The target was the flagellar protein FlhE from Pseudomonadaceae.

Target sequence: MPGRERASVPLQPPDLARERRLAEVRWRFSLAPSAQVRAWLCHPQRCIELPHNWGRSDALTGLDAGQPLWFRFRLAPRAEPQPVGAIELIVEYR

Starting nanobody sequence: QVQLVESGGGLVQAGGSLRLSCAASGSISDDDTMGWYRQAPGKQRELVAAIIVGDYTTYADSVKGRFTLSRDNAKNTVYLQMNSLKPEDTAVYYCNVGFDGRYWGQGTQVTVSS

A model of the two together, with the target as the first chain:
Amino acid sequence: MPGRERASVPLQPPDLARERRLAEVRWRFSLAPSAQVRAWLCHPQRCIELPHNWGRSDALTGLDAGQPLWFRFRLAPRAEPQPVGAIELIVEYR
Amino acid sequence: QVQLVESGGGLVQAGGSLRLSCAASGSISDDDTMGWYRQAPGKQRELVAAIIVGDYTTYADSVKGRFTLSRDNAKNTVYLQMNSLKPEDTAVYYCNVGFDGRYWGQGTQVTVSS
């Protein structure tokens, strides 16, 4: 179903992330006030569901930071199409 | 549902080459991940190579320059060309497909002898 599931452009890790591990991630994206969208943040080895349009998590801790990260979004079954904007991700390394 | 058929594994001497194939049946989205993972005895399954978000390809550092992932969309098939194989590449190789990576193949053994 076009428009019901979307992925963000993969976020390339910076050179300083090479041979490092992920620690905490923090995210933010914009939704309409009534939006019914499920969201995930993905690494090649694991996706985590994001409960809110902003937050932080250590659930990706220990994964290879030299790999891309990307978001996925899915509309609720009867929800109207909604734009997702202003996607921001802050990655801490260890 | 999606079913995966892996092939191409086997025994090869160090420095040799193998080509793995994974043919997917069923409905696959253009945005689904398709890739290869491997698991050696006593180790956790690790990424080898994956195509994400349509056509973005990523590799584990340990295989960059030696392995090449490619995709034939008409056949819903992904290939892993493995060159310059080393004994540390010995593992069961699994194909993985899906939005959240939920479809796994049965695995194909790759053994690299010194």

All structures and binding effects described here were computed, and none was tested by experiment.

The first trial, G54->Y in the binder's CDR2 (numbered sequentially along the chain), greatly improved predicted binding. Glycine had made no steady contact, whereas tyrosine lay against target A7 and V9 and hydrogen-bonded to the A7 backbone. This new foothold apparently outweighed binder Y56's loss of contact with target Q12 and P68. The variant became the working design.

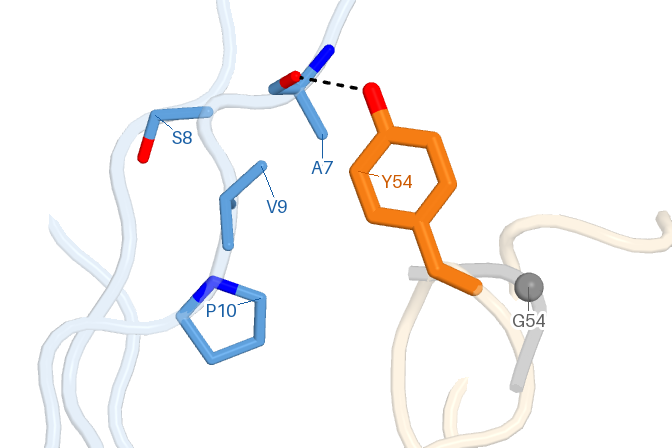
G54->Y beside target A7, S8, V9 and P10, with the old side chain gray, the new one orange and target residues blue. These views use one predicted model apiece and draw its polar contacts as dashes; the text goes by what most predictions agree on, which may be fewer bonds.

T58->L, also in CDR2, was predicted to be severely damaging and was discarded. Threonine had touched target Q67 and P68 and hydrogen-bonded to Q67. Leucine reached target P44 and P68, but its hydrocarbon side chain could not supply that bond. Binder L47 and I52 also lost contacts, suggesting that the extra bulk disturbed its neighbors.

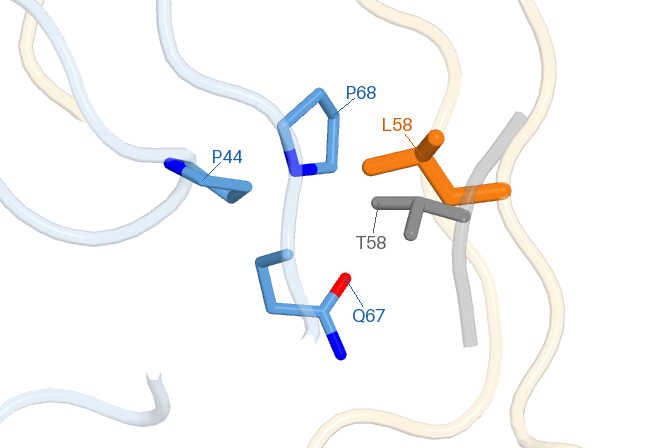
T58->L with target P44, Q67 and P68.

Predicted binding was reduced by the adjacent replacement Y59->V, so tyrosine stayed. Its backbone had hydrogen-bonded to target Q67, which valine only grazed. The ring may have served indirectly, holding the main chain in position.

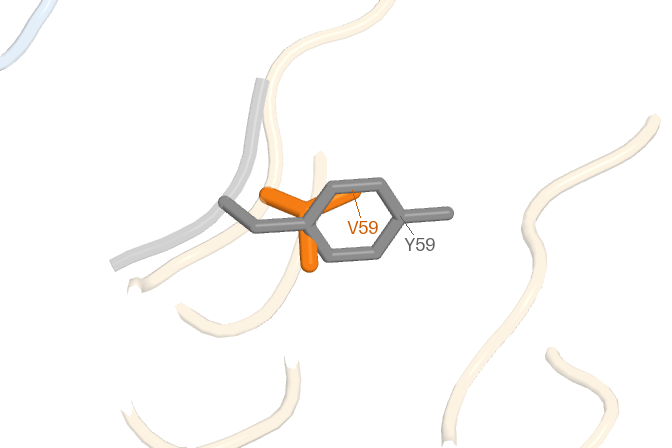
Y59->V, with no target residue near enough to be drawn.

V53->A in CDR2 reduced predicted binding and was set aside. Valine had rested against target A7, P10 and W70, while alanine reached only P10, probably leaving this nonpolar patch poorly covered. Binder D32 also came near the like-charged target E5.

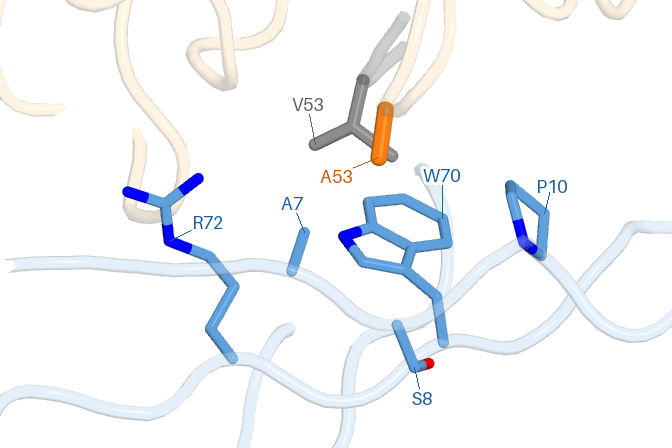
V53->A among target A7, S8, P10, W70 and R72.

With T58->W, predicted binding was sharply reduced, and threonine was retained. The variant could not be placed reliably on the target, so its contacts offered no explanation. Together with the leucine result, it suggested a need for a small polar residue beside target Q67.

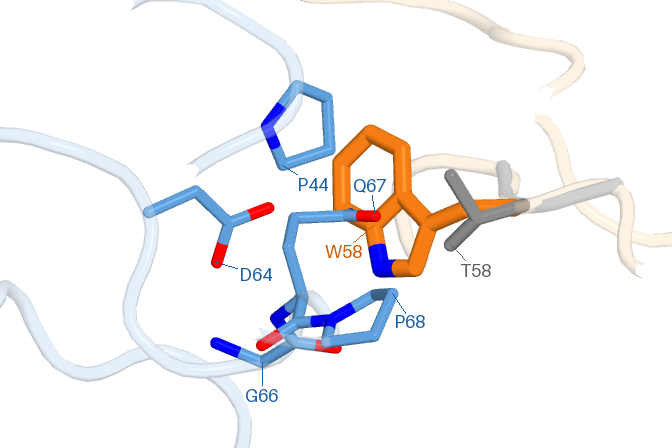
T58->W laid onto the earlier design's pose, with target P44, D64, G66, Q67 and P68.

V53->P was predicted to be advantageous and entered the working design. Proline kept valine's contacts with target A7 and W70, both of which alanine had lost, and gave up P10. Nearby, binder D32 gained a salt bridge to target R72, and binder D31 settled against target A7. Proline restricts backbone rotation and may have favored a loop shape that seated CDR1 better.

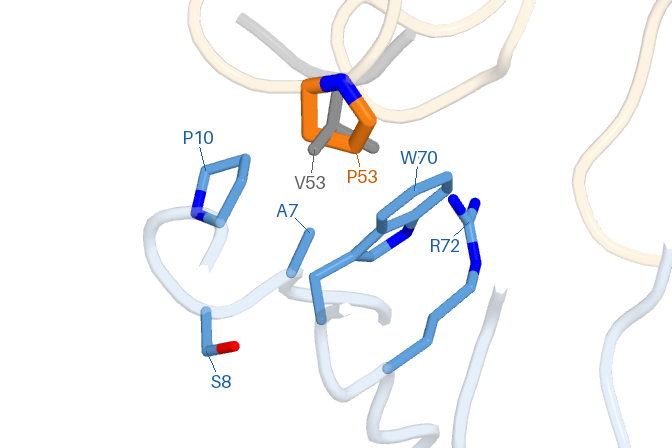
V53->P among target A7, S8, P10, W70 and R72.

In CDR1, D31->W improved predicted binding and was carried forward. Aspartate had touched target A7 and hydrogen-bonded to its backbone. Tryptophan spread across target E5, R6, A7 and R72 and bonded to the E5 backbone, while its own backbone kept a bond to R72. The broad indole probably covered this strand more fully. Binder S29, D100 and R102 also gained hydrogen bonds, to target R72, W40 and P44 respectively.

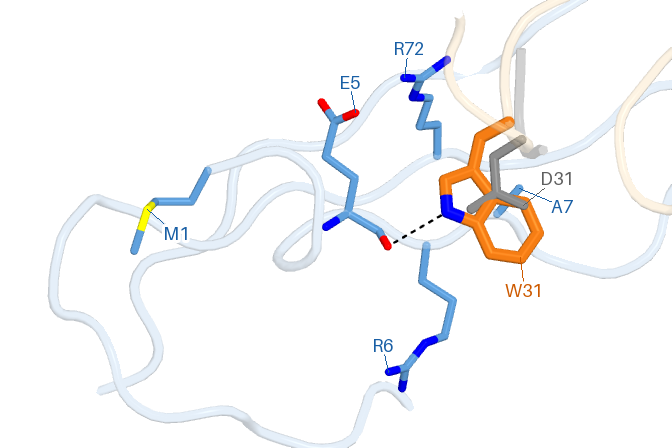
D31->W with target M1, E5, R6, A7 and R72.

The neighboring replacement D32->N reduced predicted binding and was not kept. Aspartate had formed a salt bridge with target R72, but the neutral amide scarcely met it, and binder S29 and W31 lost their hold on that arginine too. Since the two side chains are similar in size, charge was the likely difference.

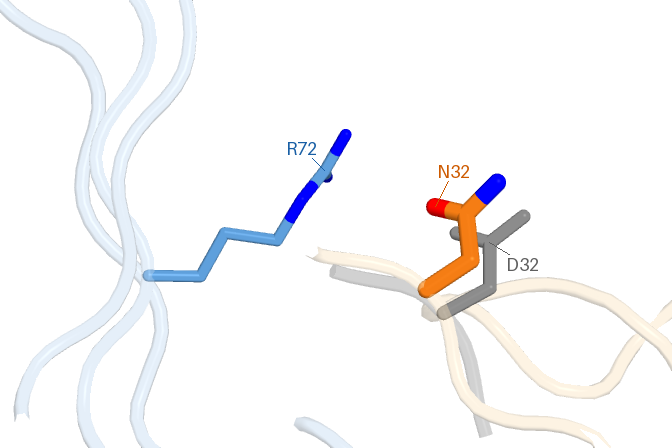
D32->N beside target R72.

Y54->L was predicted to be damaging, leaving the working design as it was. Tyrosine by then lay along target A7, S8 and V9 and bonded to the A7 backbone. Leucine touched only V9, so hydrophobic character alone seemed insufficient.

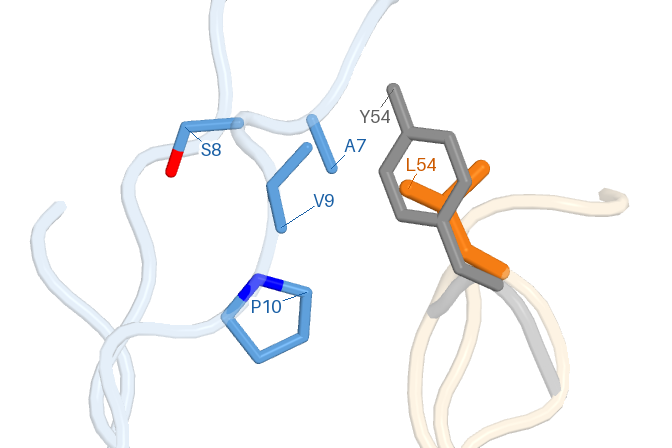
Y54->L beside target A7, S8, V9 and P10.

Y54->Q greatly reduced predicted binding and was dropped. Glutamine preserved the bond to the target A7 backbone, but lay against V9 and P10 instead of A7 through V9. Binder S29, W31 and D100 also lost contacts. The hydrogen bond apparently could not make up for the missing ring.

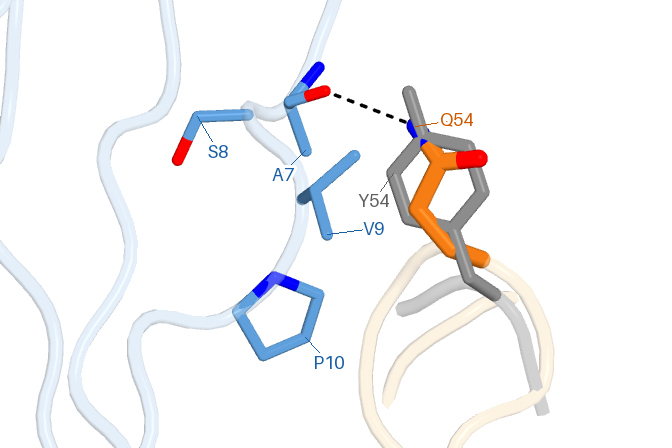
Y54->Q beside target A7, S8, V9 and P10.

Predicted binding was steeply reduced by Y54->N, and tyrosine remained. The shorter amide bonded to the backbone of target S8 instead of A7 and rested only on V9. Both amides fared worse than leucine, suggesting that nonpolar surface mattered here, with tyrosine supplying both that surface and a hydrogen bond.

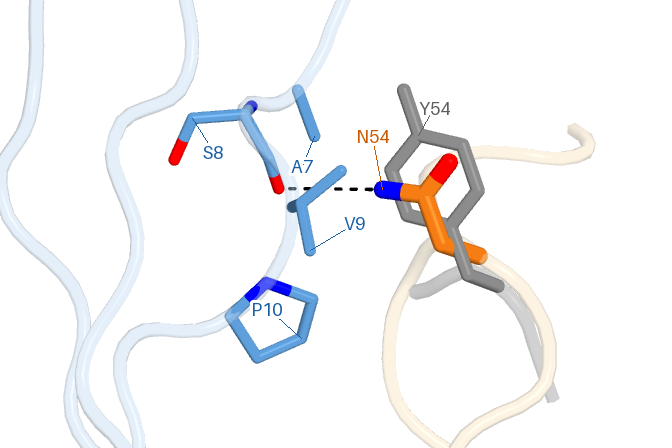
Y54->N beside target A7, S8, V9 and P10.

Back in CDR1, D32->W was predicted to be highly damaging and was rejected. The salt bridge gave way to glancing contact with target E5 and R72, and binder S29 and W31 again parted from R72. The indole removed the charge and seemingly added bulk with no useful place to sit.

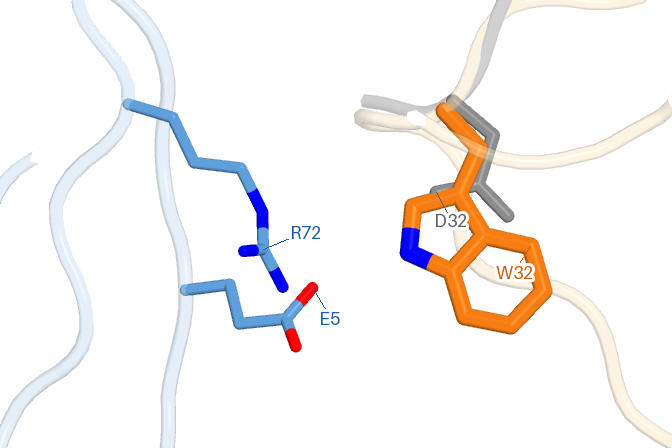
D32->W with target E5 and R72.

D32->E reduced predicted binding, so aspartate stayed. Glutamate maintained the salt bridge to target R72 but brought its negative charge near target E5, and binder S29 and W31 each lost a contact with R72. The shorter acid probably reached the arginine with less repulsion.

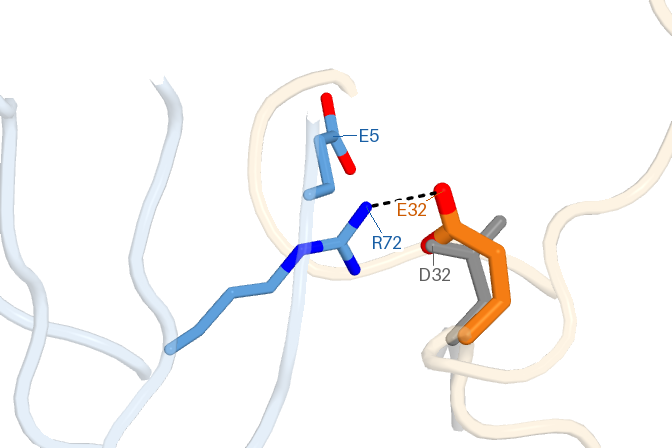
D32->E with target E5 and R72.

The CDR1 replacement S29->I was predicted to be damaging and was not adopted. Serine's hydroxyl had bonded to target R72, whereas isoleucine found no lasting partner. Binder W31 also lost contact with target E5 and R6, hinting that serine helped position the loop.

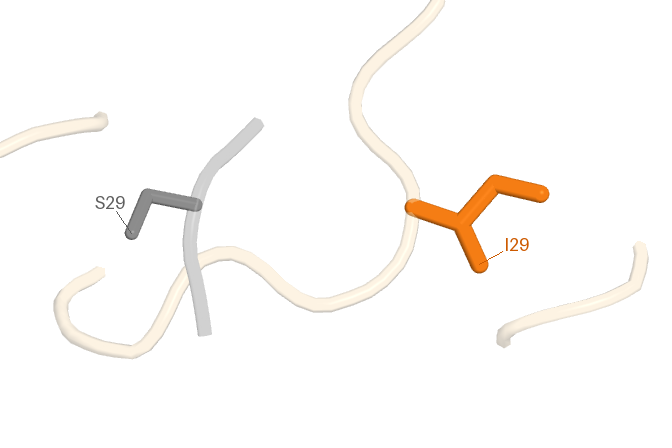
S29->I with the old binder laid onto the new pose and no target residue near enough to be drawn.

In CDR3, F99->N reduced predicted binding, and phenylalanine was kept. Its ring had nestled against target W40, C47 and R72. Asparagine retained only C47, adding a bond between their backbones that apparently did not repay the lost aromatic packing.

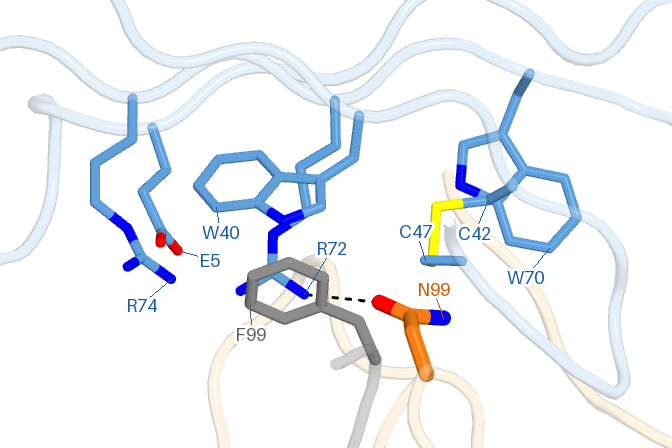
F99->N among target E5, W40, C42, C47, W70, R72 and R74.

T33->Y in CDR1 greatly reduced predicted binding and was discarded. Threonine had only brushed target P44 and W70, while tyrosine pressed against both and bonded to the P44 backbone. However, binder S29 lost its bond to target R72, and binder W31 lost its hold on target E5. The larger residue may have gained its contacts by displacing the rest of the loop.

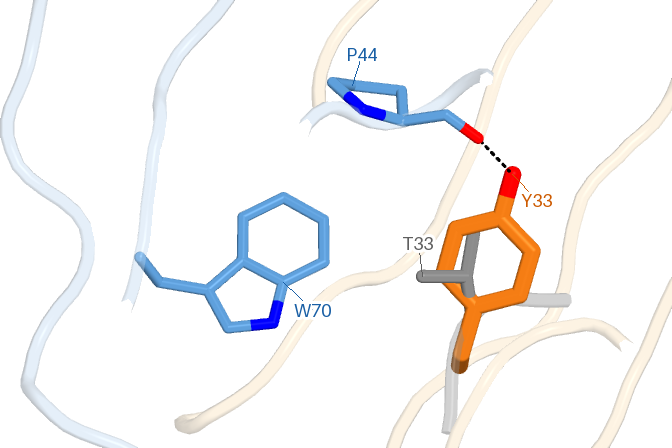
T33->Y with target P44 and W70.

R102->Y in CDR3 left predicted binding essentially unchanged, and the working design kept arginine. A hydrogen bond to the target P44 backbone was exchanged for one to the target R46 backbone, plus contact with Q45. Gains and losses elsewhere, including binder Y37's separation from target P44, appeared to cancel.

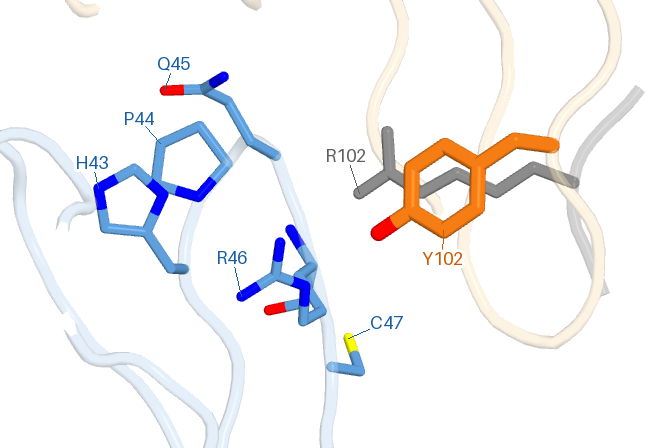
R102->Y with target H43, P44, Q45, R46 and C47.

The best design overall combined D31->W, V53->P and G54->Y. Its predicted binding was greatly improved over the start, and its interface was modeled with confidence.

Final nanobody sequence: QVQLVESGGGLVQAGGSLRLSCAASGSISDWDTMGWYRQAPGKQRELVAAIIPYDYTTYADSVKGRFTLSRDNAKNTVYLQMNSLKPEDTAVYYCNVGFDGRYWGQGTQVTVSS

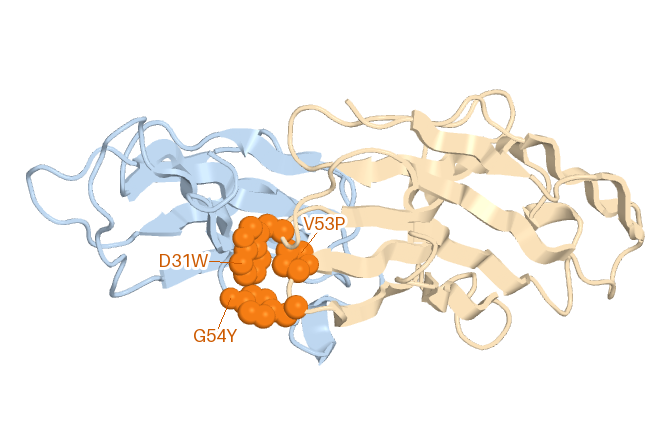
The final complex, with the target pale blue, the binder pale orange and the side chains from D31->W, V53->P and G54->Y as orange spheres.

Taken together, the predictions favored a binder that covered the target's E5 to V9 stretch with aromatic side chains able to hydrogen-bond to its backbone, as W31 and Y54 did. At binder position 53, proline suited target A7 and W70 best of the residues tried. Around target R72, they favored a short acid at binder position 32, a small hydroxyl-bearing residue at 29, and an aromatic ring at 99 that also met target W40. Beside target Q67, the small polar T58 and the backbone bond of Y59 were preferred. Binder Y37, R45, L47, I52, Y56 and D100 also lined the interface but were never varied, while position 102 tolerated tyrosine.

The predictions disfavored added bulk at binder positions 33 and 58, a neutral or longer side chain at 32, isoleucine at 29, alanine at 53, and removal of the rings at 54, 59 and 99. New local contacts were no guarantee of improved predicted binding, particularly when CDR1 lost part of its hold on target E5 and R72.